# Fitting a minibinder to a Streptomyces tyrosine recombinase domain

How does a small protein hold on to a surface built from alanines, a few larger hydrophobic side chains and exposed backbone? Nonpolar atoms need a close fit, while any polar group that gives up its water needs a new hydrogen-bonding partner. That is the problem at this site on our target, a Tyr recombinase domain-containing protein from Streptomyces.

Here is the target: MRPDASCEESCSLSKLAIGKSSLLSADHVRALLDSIQEESSGVVFPFLAFMAGTALSPGEAVSVRVHELTLPEGEFGEVLVRAGEGRRVPVSPDIVGVLRRWIDEADLEFEDLLFPAERGGPLASSEYKRAWRRARQAVLSPGEVQAGLGEQVSSLRDSCLDRWLEAGVPAWGVAEWAGVSASWIALRYPHRFGLEDVEIDWGHLEEILRLPDIPER

And here is our starting minibinder, 68 residues long: MRKLTPKELEWFGFALKEDYEEGLIDPGDKEKVKEILIALKANMAELPEEERSKSAMEALDEVLEELN

A model of the two together, with the target as the first chain:
């Protein structure tokens, strides 16, 4: 039997679950990216915008090369992510535009990293983390910062996955695009599947009785 | 909040069984996964009988038994 709510919270050791209040809203993401675009080096904005629109992890994103992209002007594009068995992730038209502009501005070639550090090689984590922290301070309220909203850059991935789920992308599609298992999705976003709203004992009693019971609500 | 479609419930039933068989469910998440499986069964039970997947419900039950 589960104990009270406070014990239940401490007994739930899954580090995967993310609360709805811990997710960046679409307005948060837009404001954060606008701040980054105004205040950061050339590579950091397209990098973070790419993560926000594709849900790739930072480790995946720093490894992408130009030839792994398909960027048709004004249409959905695609990125081939080589992690694991490989997967294809859609790139929205506005992110296609950001990436096309970045590739031109940086004079990137087919075999180049999409997001190179100034000296070459993969973009350094300290560089994008610093820009991220600065944007959070500039955009989020003191209460939001204190609550840890968006503390990790990976919050962009969570926001993207949650937005896909909210928009009605089937769960198997989100899992495929994100490169995650069904159990991962279910453990991470219980709020999106109605799992948090289901009183398990009531549903079980209703099923086994099969007689008309009047719910309290 | 978005309710799961009948096809999504069916997919979860088979996919969570697959995840369990492949060892993708951490032992530390065992109790939380049980709660998820029970909730998925409850969601499936809310569907009209003709939309329920008996085989997916059996898969959920099988994993619940294995986790007990």
């Amino acid at each position: 039997m589960r104990p009270d709510a406070s014990c239940e919270e401490s007994c739930s050791l899954s580090k995967l679950a993310i609360g709805k209040s811990s997710l960046l809203s679409a307005d948060h993401v837009r404001a954060l990216l606008d701040s980054i675009q105004e205040e950061s080096s050339g590579v950091v904005f397209p990098f973070l915008a790419f993560m926000a629109g594709t849900a790739l992890s930072p480790g995946e994103a720093v490894s992408v090369r130009v030839h792994e992209l398909t960027l048709p002007e004004g249409e959905f594009g695609e990125v081939l992510v080589r992690a694991g068995e490989g997967r294809r992730v859609p790139v929205s038209p506005d992110i296609v535009g950001v990436l096309r502009r970045w590739i031109d501005e940086a004079d990137l070639e087919f075999e180049d990293l999409l997001f190179p550090a100034e000296r070459g090689g993969p973009l350094a984590s300290s560089e994008y983390k610093r820009a991220w922290r600065r944007a959070r301070q500039a955009v989020l309220s003191p209460g939001e910062v204190q609550a840890g909203l968006g503390e990790q850059v990976s919050s962009l991935r969570d926001s993207c996955l949650d937005r896909w789920l909210e928009a009605g992308v089937p769960a198997w599609g989100v899992a495929e695009w994100a490169g995650v298992s069904a159990s991962w999705i279910a453990l991470r976003y219980p709020h999106r599947f109605g799992l948090e709203d289901v009183e398990i004992d009531w549903g079980h009693l209703e099923e086994i009785l099969r007689l008309p019971d009047i719910p309290e609500r | 909040m978005r309710k799961l479609t009948p096809k999504e419930l069916e997919w979860f039933g088979f996919a969570l069984k697959e995840d369990y068989e492949e060892g993708l469910i951490d032992p530390g998440d065992k109790e939380k996964v049980k709660e998820i499986l029970i909730a998925l069964k409850a969601n499936m039970a809310e569907l009209p009988e003709e939309e329920r997947s008996k085989s997916a419900m059996e898969a959920l039950d099988e994993v619940l038994e294995e986790l007990n």

Every structure and binding verdict here comes from computation rather than experiment. We compare each mutant with the running best, which at first is the starting design.

## The first helix, facing Ala182 and Ser183

We begin with D19H and E35V together. The binder's Asp19, in its first helix, hydrogen-bonds to the backbone of the target's Ala182 and Ser183, and also bonds to and rests against the Ser183 side chain. Glu35, in the second helix, has no lasting contact with the target. This mutant is expected to be a much weaker binder, and the model cannot place it reliably. Histidine may be a poor substitute for a compact, charged hydrogen-bond acceptor, though the valine could share the blame.

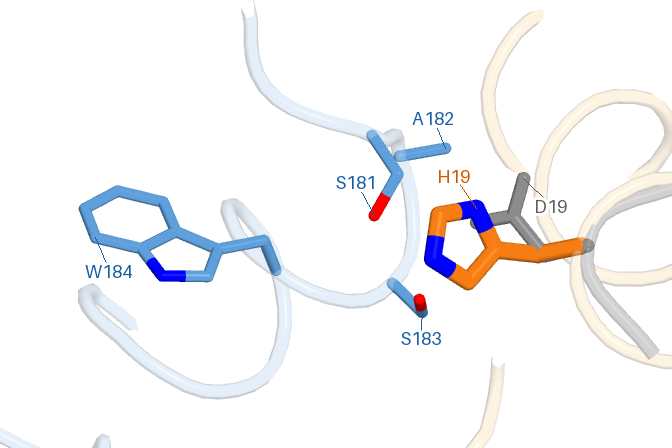
D19H is laid onto the earlier design's pose near Ser181, Ala182, Ser183 and Trp184, with the old side chain gray, the new one orange and the target's residues blue. Only one of the repeated predictions is pictured each time, with dashes for its possible hydrogen bonds; the discussion ignores those that don't recur across predictions.

About one helical turn back, the binder's Leu16 lies against the target's Ala182 and Ser183. We try L16Q. The mutation is predicted to destabilize the complex severely, leaving no trustworthy binding arrangement. Glutamine probably brings a polar amide to a spot that prefers hydrocarbon.

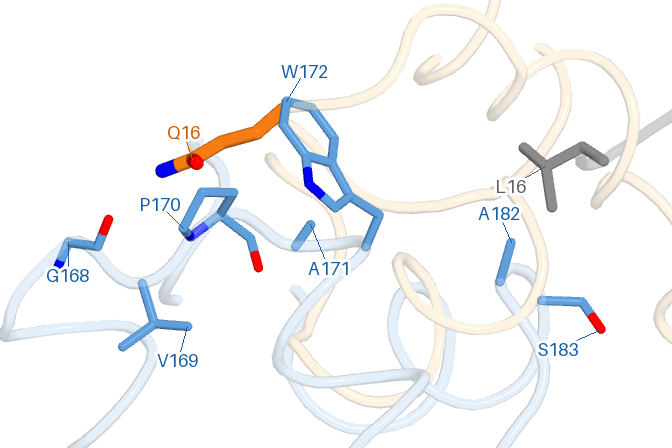
L16Q is overlaid on the earlier pose, with target residues Gly168 through Trp172, Ala182 and Ser183.

What about L16V, which offers the same two target residues a smaller hydrophobic side chain? The predicted effect is strongly negative, and again the pose is uncertain. Valine has less reach and is less comfortable in a helix. Together, these two mutants suggest that leucine's shape matters along with its nonpolar character.

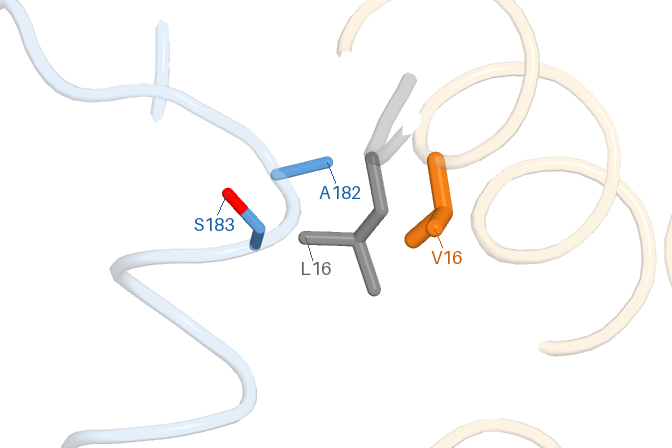
L16V is shown with the target's Ala182 and Ser183.

Next we pair M1A with D19T. The binder's Met1 touches the target's His191, Gly194 and Asp197, while Asp19 makes the hydrogen bonds we have just seen. The modelled interface deteriorates sharply, with no dependable pose to inspect. Alanine offers less surface and threonine lacks the carboxylate, so either could be responsible.

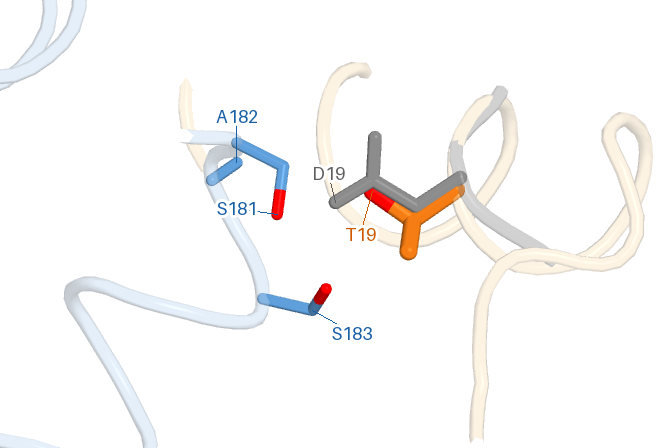
D19T is placed on the earlier pose beside the target's Ser181, Ala182 and Ser183.

Now take F12H with D29W. The binder's Phe12 sits against the target's Ala171, Ala182 and Phe193. Asp29, in the second helix, hydrogen-bonds to the target's Ser14 and touches Leu187. The combination is predicted to be highly damaging, and where this mutant would sit is unclear. A polar ring in a nonpolar patch is one plausible cause; a bulky indole replacing a small acid is another.

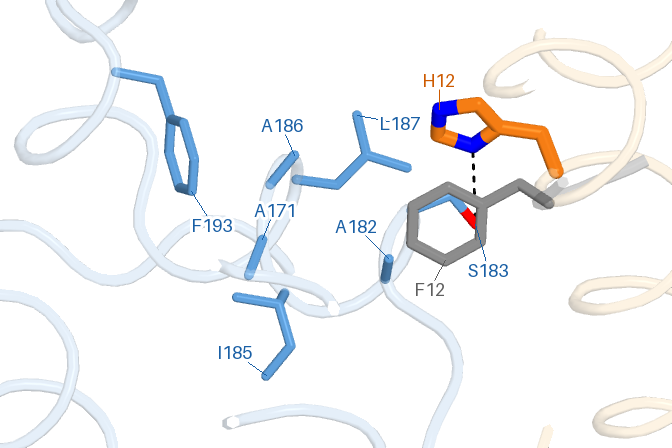
F12H appears with target residues Ala171, Ala182, Ser183, Ile185, Ala186, Leu187 and Phe193.

With D19Q we change only the aspartate that bonds to the target's Ala182 and Ser183. We get what is expected to be a far weaker binder, without a convincing pose. This time the loss belongs to position 19. Glutamine can form hydrogen bonds, but it is longer and neutral, and backbone groups have little freedom to move to meet it.

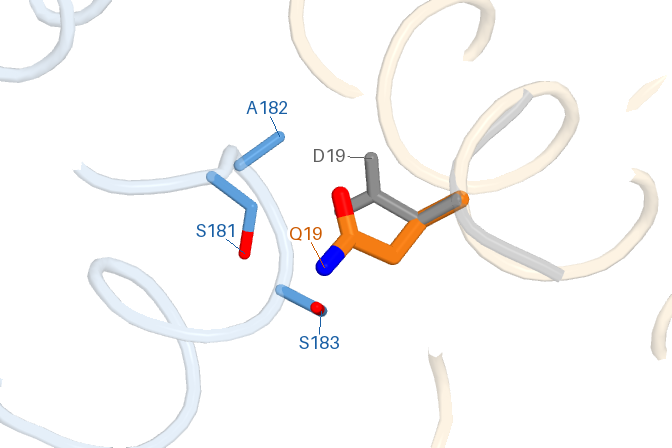
D19Q is superimposed on the earlier pose, next to the target's Ser181, Ala182 and Ser183.

## The first helix, facing Ala171 and Trp172

The binder's Glu8 hydrogen-bonds to the backbone of the target's Ala171 and lies against both Ala171 and Trp172. We combine E8D with F12E, which replaces the ring touching Ala171, Ala182 and Phe193. The pair is predicted to destabilize the complex greatly, and no clear arrangement emerges. Aspartate may fall short of the backbone, and glutamate would be costly to bury among nonpolar groups. We cannot separate those effects.

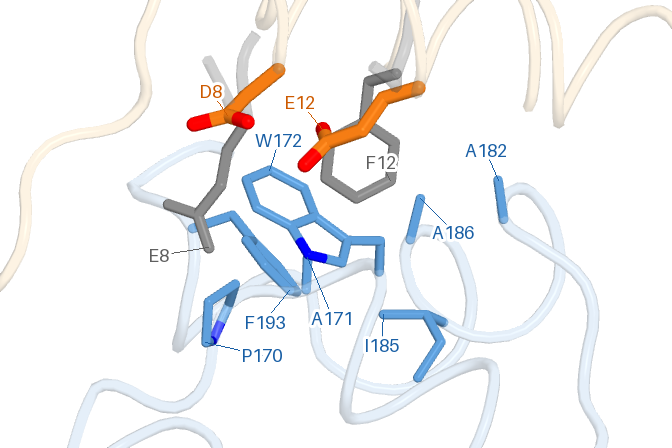
F12E and E8D are laid onto the earlier pose among target residues Pro170, Ala171, Trp172, Ala182, Ile185, Ala186 and Phe193.

E8N tests the glutamate beside Ala171 and Trp172 on its own. Here the predicted effect is very negative, and the model is unsure how the proteins meet. Asparagine, like aspartate, is a carbon shorter than glutamate, so reach may be the common problem, with the loss of charge possibly adding to it.

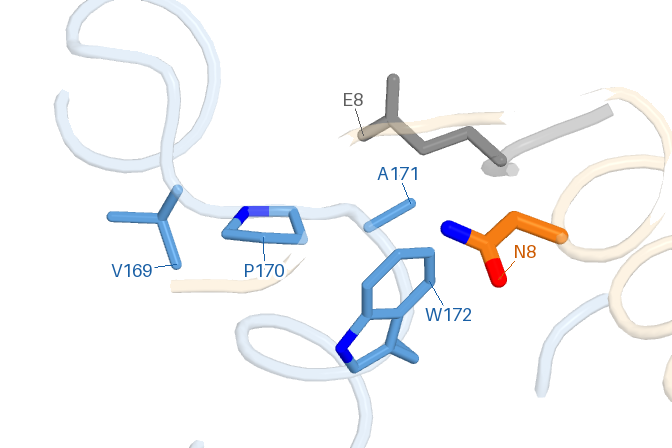
E8N is overlaid on the earlier pose with the target's Val169, Pro170, Ala171 and Trp172.

Next door, the binder's Lys7 leans on the target's Trp172, and we make K7V. The modelled interface deteriorates badly, so much that we have no reliable contacts to read. Lysine's long chain can lie along an indole ring. Valine, short and branched close to the backbone, probably cannot, and it may also strain the helix.

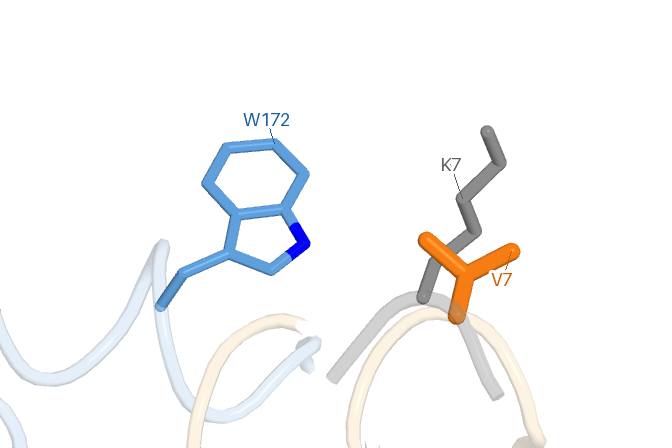
K7V is shown beside the target's Trp172.

## The middle of the interface and the N-terminal loop

The binder's Ala15, in the first helix, only grazes the target's Ala182. A15S adds a hydroxyl there. The mutation is predicted to be advantageous, and this mutant becomes the running best.

Ser15 still just brushes Ala182, so its own contact does not explain the gain. Elsewhere, the binder's Arg2 gains a backbone hydrogen bond to the target's Glu166, and Ile36 comes against Phe193. Meanwhile Leu16 loses its contact with Ala182, and Asp19 loses its bond to that residue's backbone. The binder may have settled a little differently.

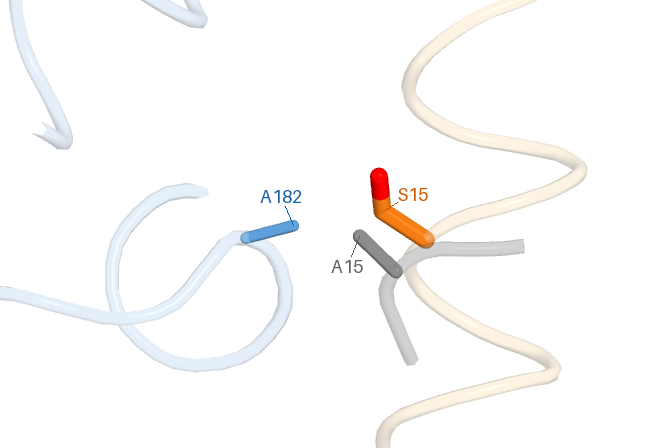
A15S is shown next to the target's Ala182.

Keeping Ser15, we add L4W and V33M. Leu4, in the binder's N-terminal loop, touches the target's Phe193, and Val33, in the second helix, touches Leu187. This mutant is expected to be a stronger binder, so both mutations join the running best.

Trp4 keeps Phe193, extends to the target's Leu165 and Arg192, and hydrogen-bonds to the Arg192 backbone. Met33 keeps Leu187 and reaches Ser183. The binder's loop also rearranges: Met1 trades His191 and Arg192 for Phe193 and Gly194, while Arg2 picks up Leu165 and loses its bond to Glu166. Both larger side chains plausibly cover more of the target, and the indole brings a hydrogen-bond donor, but we cannot credit either mutation alone.

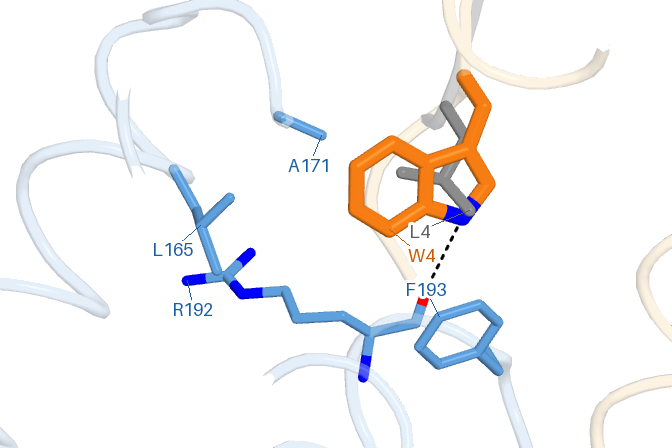
L4W is shown with the target's Leu165, Ala171, Arg192 and Phe193.

## Across both helices

On that background we try E8W with I36D. The binder's Glu8 now touches the target's Pro170, Ala171 and Trp172 and retains its bond to the Ala171 backbone. Ile36, in the second helix, nestles against Ala186, Leu187, Phe193 and Leu195. For this pair the predicted effect is heavily negative, with no credible pose. Tryptophan cannot accept a hydrogen bond as glutamate does, and aspartate puts charge into a hydrophobic patch. Either might be enough.

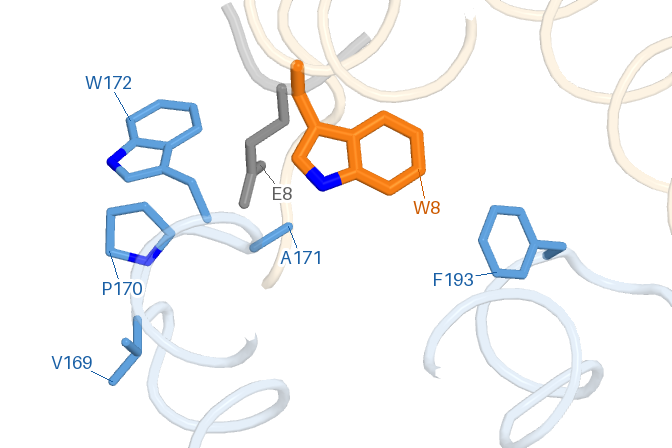
E8W is placed on the earlier pose with the target's Val169, Pro170, Ala171, Trp172 and Phe193.

We return to the binder's Asp19, which in the running best once more bonds to the backbone of both Ala182 and Ser183, as well as to the serine side chain. D19Y is predicted to be very damaging, and the mutant's placement is unresolved. Histidine, threonine, glutamine and tyrosine all lack a short carboxylate, which seems the simplest common explanation.

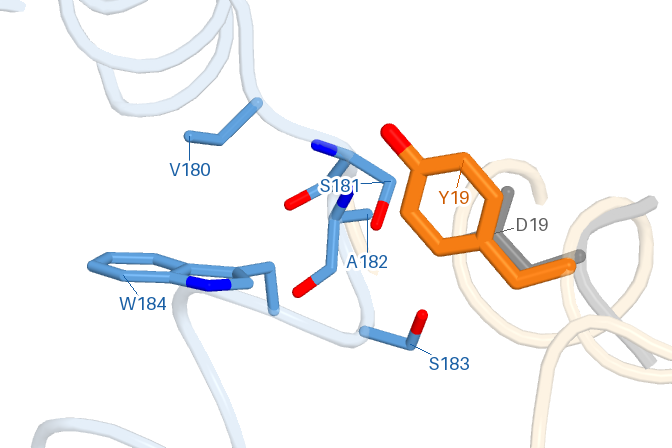
D19Y is superimposed on the earlier pose beside target residues Val180 through Trp184.

K7H revisits the lysine resting on the target's Trp172. The mutation is predicted to be tolerated, with essentially no change, so the running best keeps Lys7. His7 also lies against Trp172. Set beside the valine mutant, this suggests that either a long chain or a flat ring can cover the indole, and that a full positive charge may be dispensable.

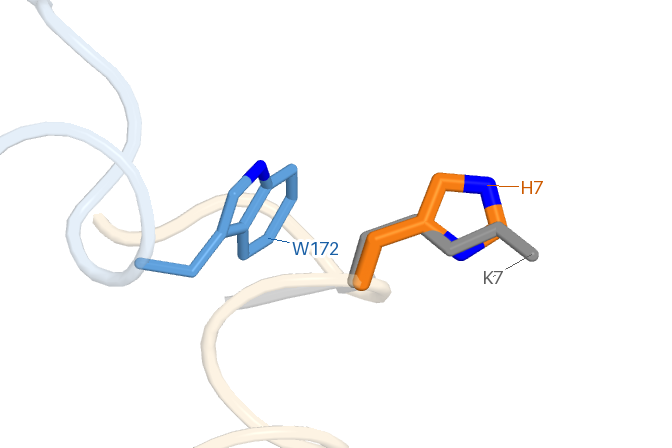
K7H appears with the target's Trp172.

## The second helix, facing Leu187 and Phe193

I36N changes only the isoleucine that meets the target's Ala186, Leu187, Phe193 and Leu195. It is predicted to destabilize the complex markedly, and the model finds no arrangement it trusts. Asparagine is uncharged, so the likely trouble, shared with aspartate, is a polar group replacing hydrocarbon among nonpolar neighbours.

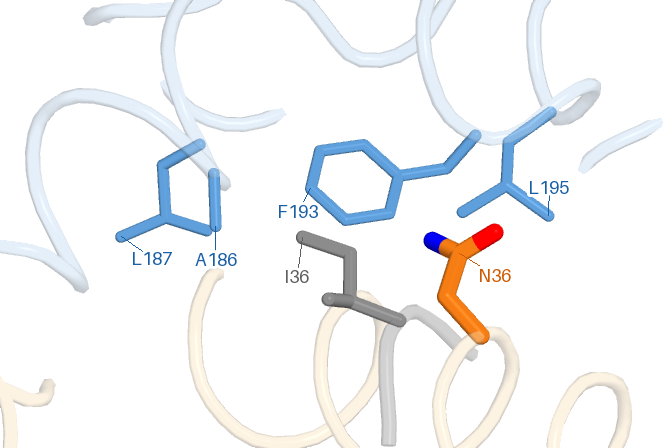
I36N is laid onto the earlier pose among the target's Ala186, Leu187, Phe193 and Leu195.

Farther along this helix, the binder's Asn43 makes no consistent contact with the target. With N43Q, the modelled interface improves, and we carry the mutation into the running best.

Gln43 only skims the target's Phe193. The binder's Met1 returns to His191 and Arg192 from Phe193 and Gly194, and Arg2 shifts its packing from Leu165 to Glu166. These contacts offer no clear explanation, although glutamine generally suits a helix better than asparagine does.

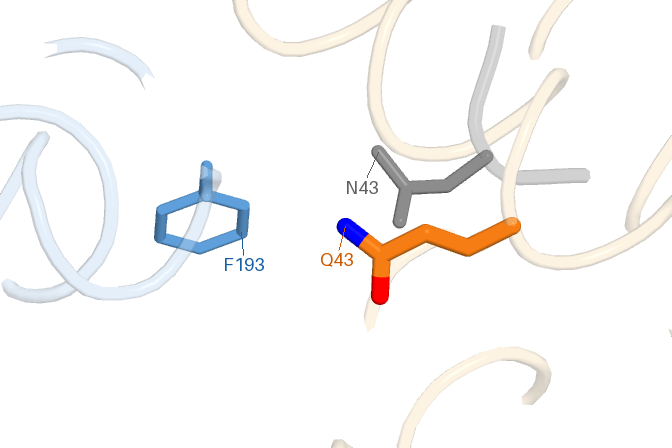
N43Q is shown near the target's Phe193.

## What this target wants

The best design overall carries L4W, A15S, V33M and N43Q. It has a confidently modelled interface and is expected to be a much stronger binder than the starting design.

Its sequence is: MRKWTPKELEWFGFSLKEDYEEGLIDPGDKEKMKEILIALKAQMAELPEEERSKSAMEALDEVLEELN

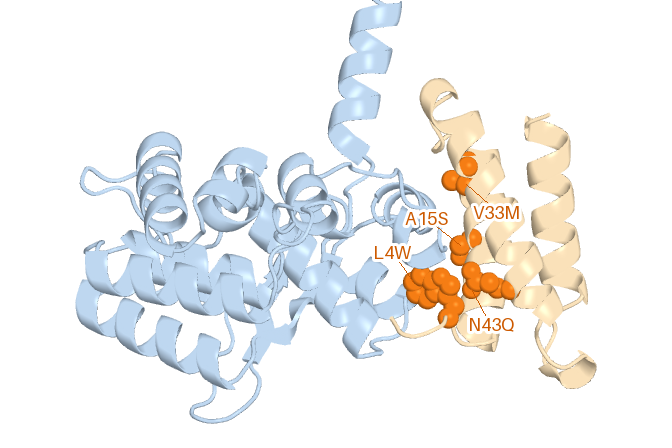
The whole final complex is shown with the target pale blue, the binder pale orange and the side chains that differ from the start as orange spheres.

The predictions favor two acidic anchors on the binder's first helix: Glu8 at the backbone of the target's Ala171, and Asp19 at Ala182 and Ser183. Between them they favor Leu16 and nonpolar rings, though Phe12 is only ever changed alongside another residue, and Trp11, which covers Ala171, Trp172, Ala175 and Ala182, goes untested. Lysine or histidine at position 7 suits the target's Trp172.

On the second helix, they favor hydrophobic Ile36 against the target's Ala186, Leu187, Phe193 and Leu195. Trp4 and Met33 are favored as a pair, extending the covered surface, while Ser15 and Gln43 are favored for reasons that may be indirect.

What the predictions argue against is shortening Glu8, replacing the carboxylate at 19, putting valine at 7 or 16, and bringing polar side chains to 16, 36 or, less certainly, 12.